# Tuning an antibody Fv against an anti-sigma factor antagonist

The starting design is an antibody Fv that straddles a strand and a helix of its target, an anti-sigma factor antagonist from Nocardioidaceae. All structures and binding effects described here are computed, not measured.

Target: MPPSKLSALPDGRALVTLVGELDLAVAPDLVTEMEYAVDQVSPHLVLDLTGVDFIDSSGLTMLIRVRQITDDRGGSLVLTGAGEALEHLLTLTRLDELFDVRPRSEVIGEA

Starting design: VH: EVQLQQSGAELVKPGASVKLSCTASGFTSNSEHFHWVKQRPEQGLEWIGRINTYYGKTKYDPKFQGKATITADTSSNTAYLQLSSLTSEDTAVYYCARDAFMAYWGQGTTLTVSS VL: DIVLTQSQKFMSTSVGDRVSVTCKASQNIRHYFAWYQQKPGQSPKALIYSADDRHSGVPDRFTGSGSGTDFTLTISNVQSEDLAEYFCQQNRRYSWTFGGGTKLEIK

Predicted structure:
Amino acid sequence: MPPSKLSALPDGRALVTLVGELDLAVAPDLVTEMEYAVDQVSPHLVLDLTGVDFIDSSGLTMLIRVRQITDDRGGSLVLTGAGEALEHLLTLTRLDELFDVRPRSEVIGEA
Amino acid sequence: EVQLQQSGAELVKPGASVKLSCTASGFTSNSEHFHWVKQRPEQGLEWIGRINTYYGKTKYDPKFQGKATITADTSSNTAYLQLSSLTSEDTAVYYCARDAFMAYWGQGTTLTVSS
Amino acid sequence: DIVLTQSQKFMSTSVGDRVSVTCKASQNIRHYFAWYQQKPGQSPKALIYSADDRHSGVPDRFTGSGSGTDFTLTISNVQSEDLAEYFCQQNRRYSWTFGGGTKLEIK
């Protein structure tokens, strides 16, 4: 690890790109990084999950905490680049109603 | 066009206080950071602190705690740097910078502290 | 505080050359790293953020690379207007800190 990289979208939103497995080993550190991203760039946060190949209950808890962080700051959270496994897991757990999941091209674009 | 216009040069005596200003124009976002940076030839660039105008929160380098006070007036899109108990060590060029990555910089304000 | 060391205070190069400016952090700062350019008599200009992302309007001959503790700004096809001092900066942890600078001279 480092499992994340912080940058900015042209519209000023914070962009965090996540890589690898989202599990208990990394989740607390990622929450701290998201707090930093929201403070440093924007309370409107986009998580690019294209590089995420595994997520467990600790990873889901991390995503819920990040949503709370952005909500507490008057911001927003968009998840993009989610694979079929993550989308399926969100549906099974009925957490898909908690997250704004968008296609990567819709949020990041190719430019 | 994004612009940061800083207040003019200051010549002040030791022991006084001064308040420098930085006015932003051309910005459309309400969630903004203003940073202040000190530059002396032998000391390079020193980050003083920043204010997050959305939350109203400040952060300072420990060396500037008690020396510097950063405030903002969101209605005029202006940030301020107040420096107290001035000494010759405060003689420097002071820059404001805006956005989280310090993407935009003002022209600088020269402060001279001289008896 | 996180200390950034630019070990070369001065560098000389020629128009058309490729030059690399380096910066070393005292601890792992991952990608929370930036490069700034300051031409004589001017305010700093942001070049690179997040280690390798160019700010808008920065020519693509400026390339940032590295992560962790070792970072490099590479200027390809050096131009006469690249005469400047280059500063590195970390933004992983408050207080944010700058390197001491590297002055690039063009022969």
């Amino acid at each position: 690890m480092p499992p994340s990289k912080l940058s900015a979208l042209p519209d000023g939103r914070a962009l965090v790109t996540l890589v690898g497995e989202l599990d208990l080993a990394v989740a607390p550190d990622l929450v701290t990084e998201m707090e930093y991203a929201v403070d440093q760039v924007s309370p409107h946060l986009v998580l690019d999950l294209t590089g995420v190949d595994f997520i467990d209950s600790s990873g889901l808890t991390m995503l819920i905490r990040v949503r709370q962080i952005t909500d507490d700051r008057g911001g927003s959270l968009v998840l993009t680049g989610a694979g079929e496994a993550l989308e399926h897991l969100l549906t099974l757990t009925r957490l898909d109603e908690l997250f704004d999941v968008r296609p990567r091209s819709e949020v990041i674009g190719e430019a | 066009e994004v612009q940061l216009q800083q207040s003019g040069a200051e010549l002040v005596k030791p022991g006084a206080s001064v308040k420098l200003s930085c006015t932003a124009s051309g910005f459309t976002s309400n969630s903004e950071h203003f940073h202040w940076v000190k530059q002396r030839p032998e000391q390079g660039l020193e980050w003083i602190g920043r204010i997050n105008t959305y939350y109203g929160k400040t952060k300072y380098d420990p060396k500037f705690q008690g020396k510097a006070t950063i405030t903002a007036d969101t209605s005029s899109n202006t940030a301020y740097l107040q420096l107290s108990s001035l000494t010759s060590e405060d003689t420097a060029v002071y820059y404001c910078a805006r956005d989280a990555f310090m993407a935009y910089w003002g022209q600088g304000t020269t402060l001279t502290v001289s008896s | 505080d996180i200390v950034l060391t630019q070990s070369q205070k001065f560098m000389s190069t020629s128009v058309g050359d490729r030059v690399s400016v380096t910066c070393k952090a005292s601890q792992n700062i991952r990608h929370y790293f930036a490069w700034y350019q300051q031409k004589p008599g001017q305010s700093p200009k942001a070049l690179i953020y997040s280690a390798d992302d160019r700010h808008s309007g920065v020519p693509d001959r400026f390339t940032g690379s590295g992560s962790g503790t070792d970072f490099t700004l590479t200027i390809s096809n050096v131009q006469s207007e690249d005469l400047a001092e280059y500063f590195c900066q970390q933004n992983r942890r408050y207080s944010w800190t700058f390197g001491g600078g590297t002055k690039l001279e063009i022969k």

Numbering is sequential along each chain. On the target's strand, light-chain D52 and D53 form salt bridges with K5, while heavy-chain F101 rests on L6 and S7 and reaches V41 in the helix. Along that helix, light-chain R30 and R92 pair with E33, light-chain Y32 and W96 meet Y36, and heavy-chain R50 pairs with D39. Heavy-chain Y54 and Y55 touch target R73.

## Candidate 1

Light-chain D52T is expected to reduce affinity relative to the starting design, our first baseline. Threonine cannot replace the aspartate's salt bridge to target K5. That is a plausible cause, although the candidate has no reliable pose to confirm it.

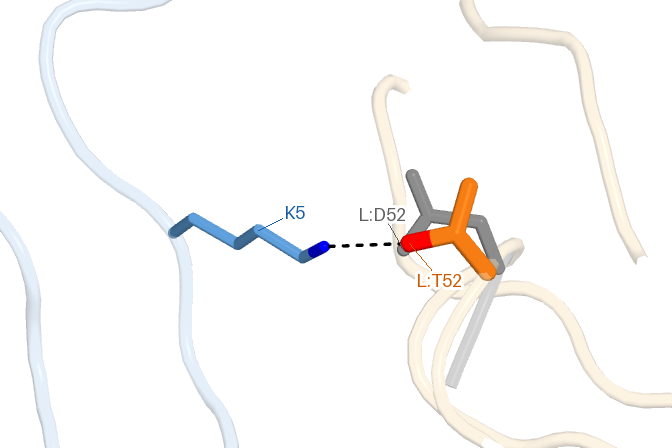
Light-chain D52T beside target K5, with the old side chain gray, the new one orange and target residues blue. Dashes in these pictures mark polar contacts in a single prediction; a bond that most other predictions lack is treated as absent in the text.

## Candidate 2

Heavy-chain Y55H + light-chain S50R scores far below the baseline. The tyrosine lies against target R73, and the serine hydrogen-bonds to the backbone of target L6. Arginine may be too bulky so near the strand, but the new pose is uncertain and either mutation could be responsible.

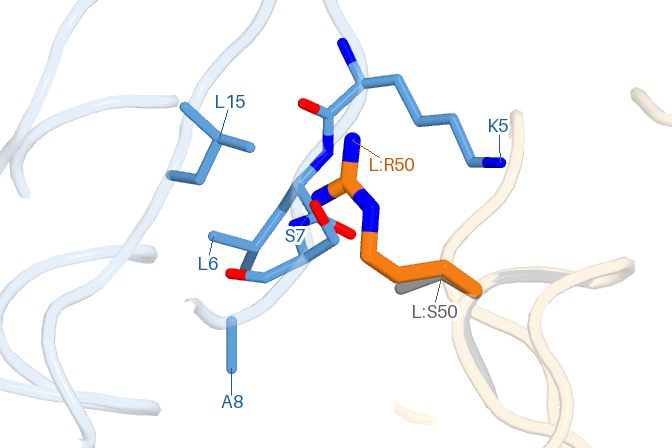
Light-chain S50R laid onto the earlier design's pose, near target K5, L6, S7 and A8.

## Candidate 3

With light-chain R92H, computed binding drops sharply. The arginine forms a salt bridge with target E33. Histidine cannot be placed with confidence, but being shorter and mostly neutral, it probably complements this acidic spot less well.

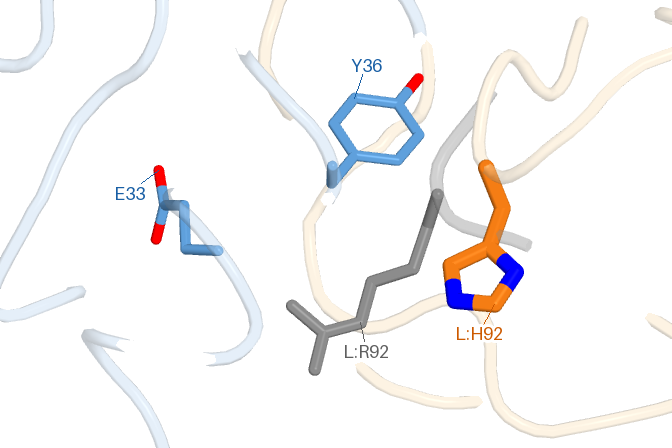
Light-chain R92H with target E33 and Y36.

## Candidate 4

Heavy-chain Y54K is expected to enhance affinity and joins the baseline. The tyrosine's hydrogen bond to the backbone of target R73 goes, and the lysine finds no lasting partner at this stage, so the contacts do not explain the gain.

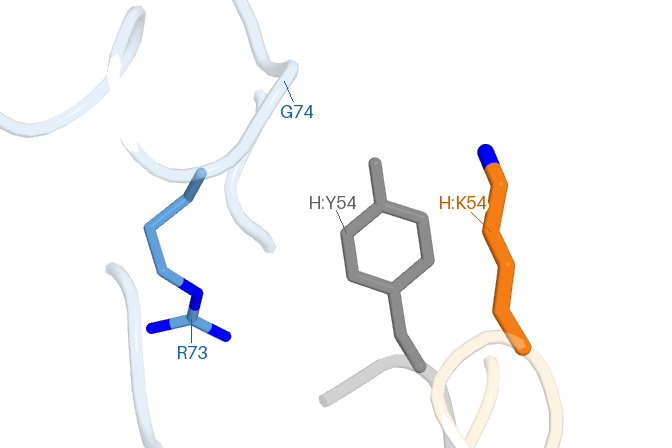
Heavy-chain Y54K with target R73 and G74.

## Candidate 5

Heavy-chain F101Y sends computed binding far down. In the baseline, this CDR-H3 ring sits against target S7 and V41. Tyrosine adds only a hydroxyl, which may lack room or a hydrogen-bond partner there, though no dependable pose emerges to check this.

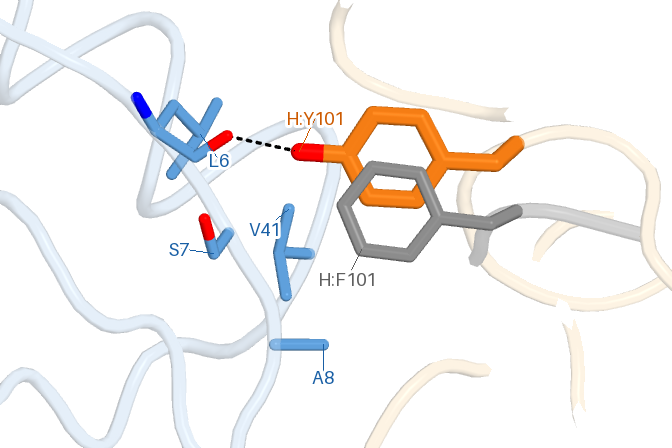
Heavy-chain F101Y with target L6, S7, A8 and V41.

## Candidate 6

Heavy-chain S31L + light-chain H31Y + light-chain N91Q is expected to reduce affinity greatly. Beforehand, the serine has no stable contact, the asparagine grazes target Y36, and the histidine lies along target K5 and L6, bonding to the S4 and L6 backbone. All three side chains grow, but the unresolved pose leaves the cause open.

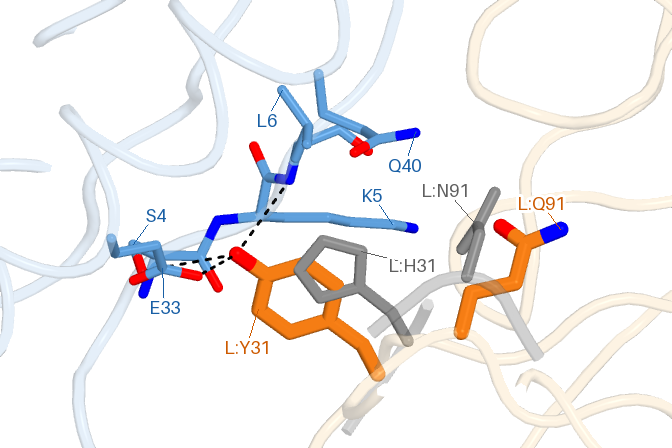
Light-chain H31Y + N91Q with target S4, K5, L6, E33 and Q40.

## Candidate 7

Computed binding falls steeply for heavy-chain N30Y + heavy-chain S31L + light-chain S50A. Two side chains that hydrogen-bond to the target backbone are removed: heavy-chain N30, at D11, and light-chain S50, at L6. Their replacements cannot be located reliably, and no single mutation can be blamed.

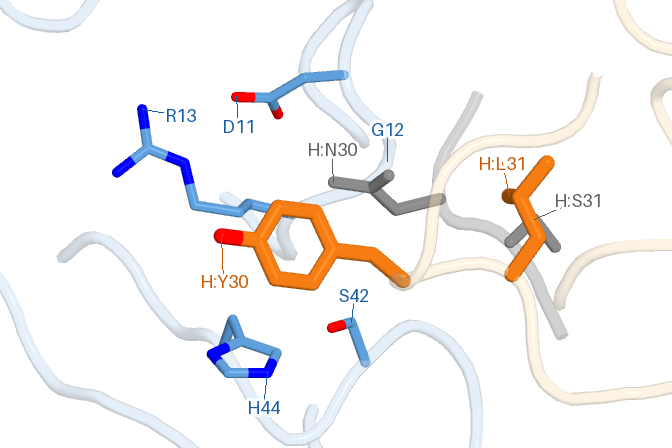
Heavy-chain N30Y + S31L with target D11, G12, R13, S42 and H44.

## Candidate 8

Heavy-chain N30T + R50D + Y55K scores below the baseline. N30 and Y55 bond to the target backbone at D11 and R73, while R50 pairs with target D39. Putting an acid opposite D39 looks unfavorable, but that is an inference from a triple mutant with no trustworthy pose.

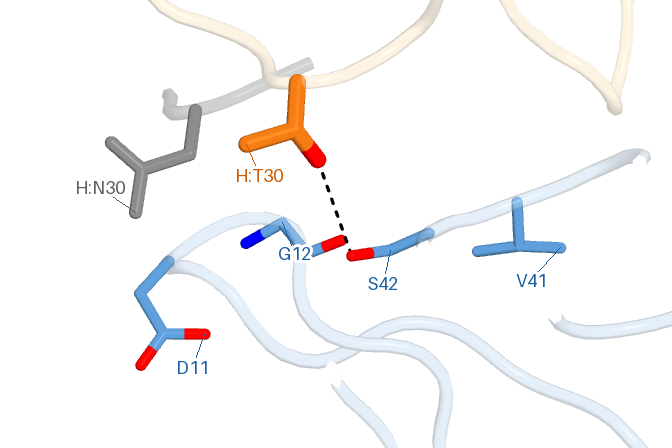
Heavy-chain N30T with target D11, G12, V41 and S42.

## Candidate 9

With heavy-chain N30Y + heavy-chain Y55D + light-chain H31Y, computed binding goes up, and all three are carried forward. Heavy-chain Y30 trades the hydrogen bond to target D11 for broad packing across D11, G12, R13 and H44. Light-chain Y31 covers target S4 to L6, keeps the L6 backbone bond, and swaps the S4 bond for one to E33. Heavy-chain D55 lets go of target R73, and light-chain Y32 leaves target L6.

The wider aromatic surfaces may outweigh these losses. Each tyrosine has already appeared in a low-scoring combination, so the accompanying mutations evidently matter.

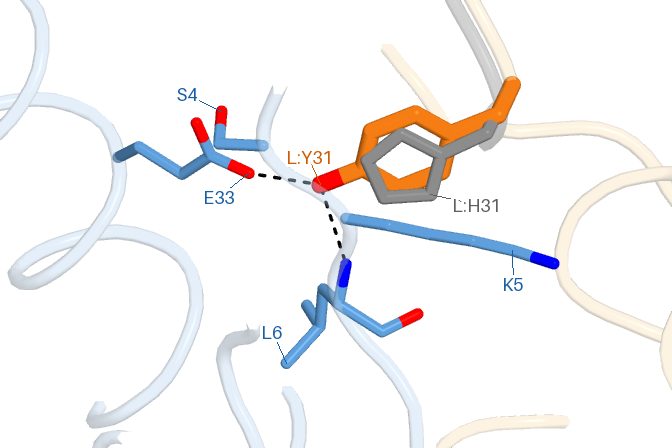
Light-chain H31Y with target S4, K5, L6 and E33.

## Candidate 10

Heavy-chain S31L + light-chain S50A is expected to reduce affinity. Leucine gains contact with target G12, and alanine touches target K5 and keeps the backbone bond to it. However, the light-chain serine's bond to target L6 disappears, as do those from heavy-chain H33 to target D39 and light-chain D53 to target S7. The gains, including new heavy-chain T28 contacts with target D11, apparently do not compensate.

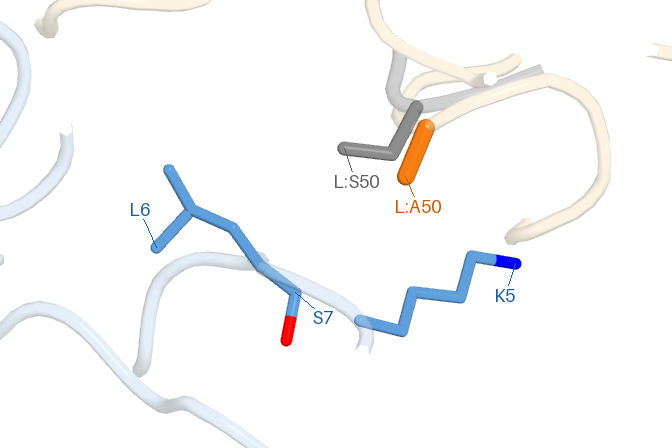
Light-chain S50A with target K5, L6 and S7.

## Candidate 11

Heavy-chain E32P + light-chain F33V scores far above the baseline and replaces it. Proline settles against target P43, which the glutamate only brushes. Nearby, heavy-chain Y30 gains backbone hydrogen bonds with target D11 and S42, and heavy-chain S31 meets target G12, though a few contacts elsewhere lapse.

Proline restricts the backbone and may hold CDR-H1 in a shape that fits these target loops. Light-chain position 33 has no steady contact before or after, but an indirect contribution cannot be excluded.

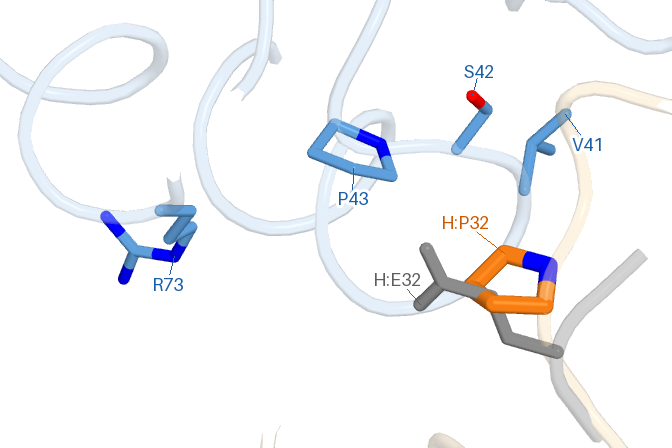
Heavy-chain E32P with target V41, S42, P43 and R73.

## Candidate 12

Computed binding goes down with heavy-chain Y30N + light-chain I29V + light-chain R93G. Asparagine reaches the same target residues as tyrosine, with less surface to offer, and position 29 stays out of steady contact. Light-chain positions 92 and 93 lose their backbone bonds to target Y36, perhaps because glycine loosens CDR-L3. Heavy-chain R50 also exchanges its salt bridge with target D39 for a bond to that residue's backbone.

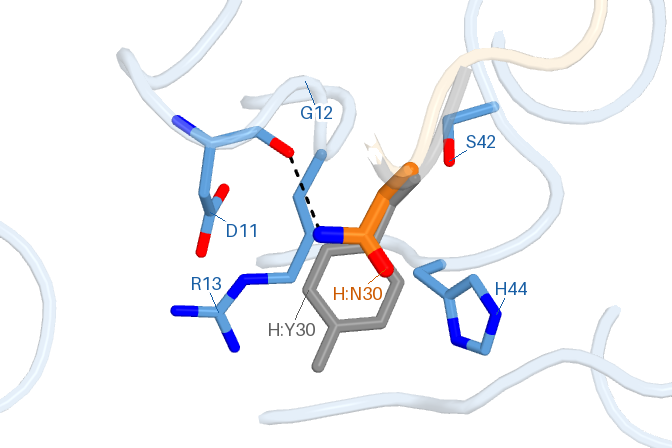
Heavy-chain Y30N with target D11, G12, R13, S42 and H44.

## Candidate 13

Light-chain R92L is expected to reduce affinity markedly. In this baseline the arginine's only steady contact is a backbone bond to target Y36, which leucine keeps. Its light-chain neighbors suffer: N91 loses a hydrogen bond to target Q40, and Y94 comes off Y36. Since histidine also fares badly here, arginine may contribute longer-range attraction or support the loop's shape.

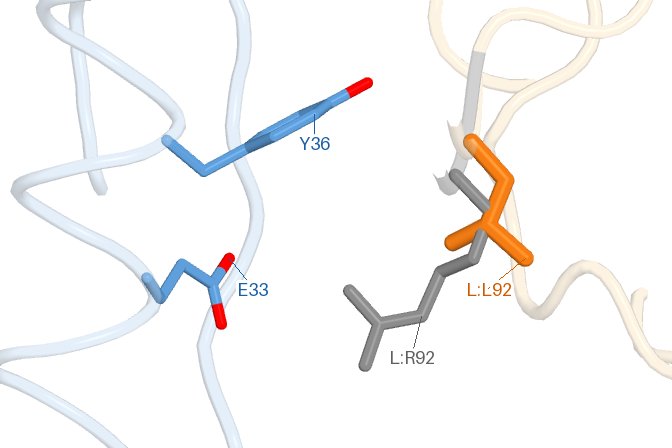
Light-chain R92L with target E33 and Y36.

## Candidate 14

Heavy-chain S31E scores far below the baseline. Glutamate still touches target G12 but lacks serine's hydrogen bond to the V41 backbone. Heavy-chain Y30 loses its backbone bond with target D11, and heavy-chain R50 its salt bridge. A longer, charged residue probably fits poorly this close to the target's main chain.

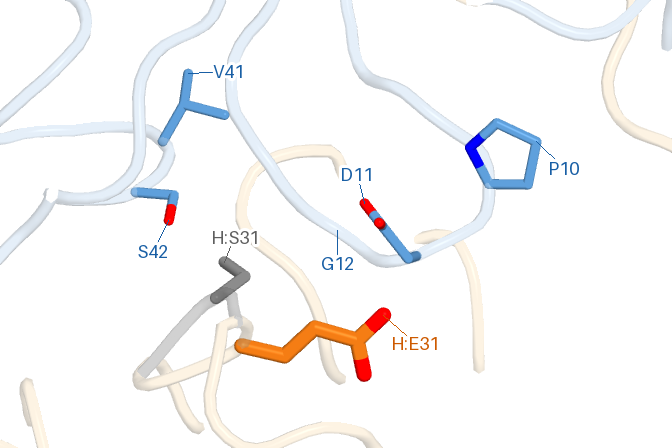
Heavy-chain S31E with target D11, G12, V41 and S42.

## Candidate 15

For heavy-chain H33L + light-chain Y49Q, computed binding goes down substantially. Glutamine keeps the contact with target S7 and adds packing and a hydrogen bond at A8. Leucine stays on target Q40 but gives up V41 and the bond to the D39 backbone, and heavy-chain S31 loses its hold too. Disruption of CDR-H1 seems the likelier cause, though neither mutation is tested alone.

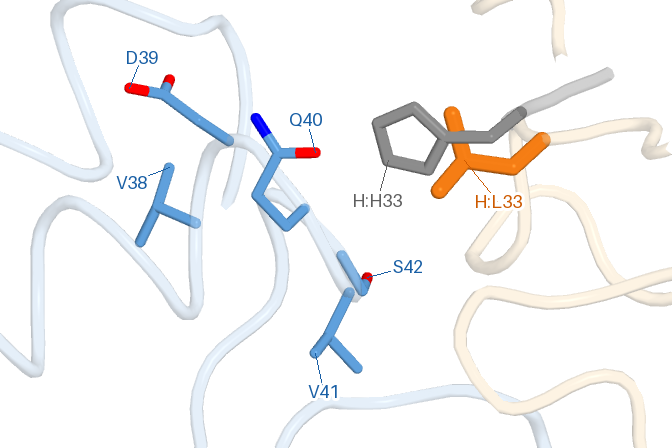
Heavy-chain H33L with target D39, Q40 and V41.

## Candidate 16

Heavy-chain S29N + heavy-chain Y30H + light-chain Y31P is expected to reduce affinity severely. The serine only skims target D11 and G12, whereas the two tyrosines cover the target's D11 loop and S4 to L6 strand. Shrinking both probably costs packing, and proline may distort CDR-L1, but the pose is too uncertain to tell.

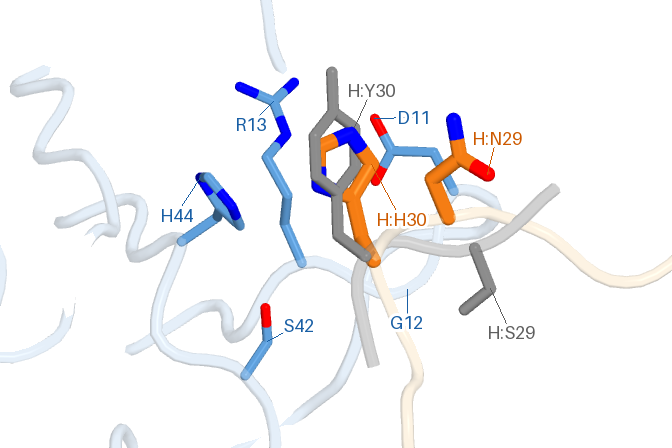
Heavy-chain S29N + Y30H with target D11, G12, R13, S42 and H44.

## The resulting design

The best design is candidate 11, which scores far above the start and has a confidently predicted interface. It carries heavy-chain N30Y + E32P + Y54K + Y55D and light-chain H31Y + F33V. Here heavy-chain K54 lies against target P43 and G74 and bonds to the G74 backbone.

Final design: VH: EVQLQQSGAELVKPGASVKLSCTASGFTSYSPHFHWVKQRPEQGLEWIGRINTKDGKTKYDPKFQGKATITADTSSNTAYLQLSSLTSEDTAVYYCARDAFMAYWGQGTTLTVSS VL: DIVLTQSQKFMSTSVGDRVSVTCKASQNIRYYVAWYQQKPGQSPKALIYSADDRHSGVPDRFTGSGSGTDFTLTISNVQSEDLAEYFCQQNRRYSWTFGGGTKLEIK

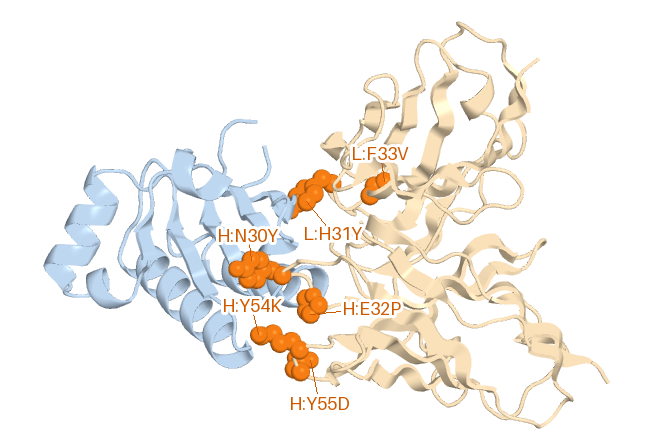
The whole final complex, with the target pale blue, the binder pale orange and side chains that differ from the start as orange spheres.

## What this target wants

The predictions favor a CDR-H1 fitted closely to the target around D11 to R13 and D39 to H44. The preferred heavy chain has a broad ring at 30, a small hydrogen-bonding serine at 31, proline at 32 and histidine at 33. It also has lysine at 54, phenylalanine at 101 against target V41, and arginine at 50 opposite target D39.

On the light chain, they favor tyrosine at 31 and serine at 50 along the target strand, acids at 52 and 53 beside target K5, and arginines at 30 and 92 near target E33. CDR-L3 holds target Y36 and Q40, largely through its backbone.

Single mutations give the clearest predicted warnings: avoid removing the charge at light-chain 52 or 92, adding a hydroxyl to heavy-chain F101, or putting glutamate at heavy-chain 31. Combinations suggest, less firmly, avoiding leucine at heavy-chain 31 or 33, an acid at heavy-chain 50, any replacement of light-chain S50, proline at light-chain 31 and glycine at light-chain 93.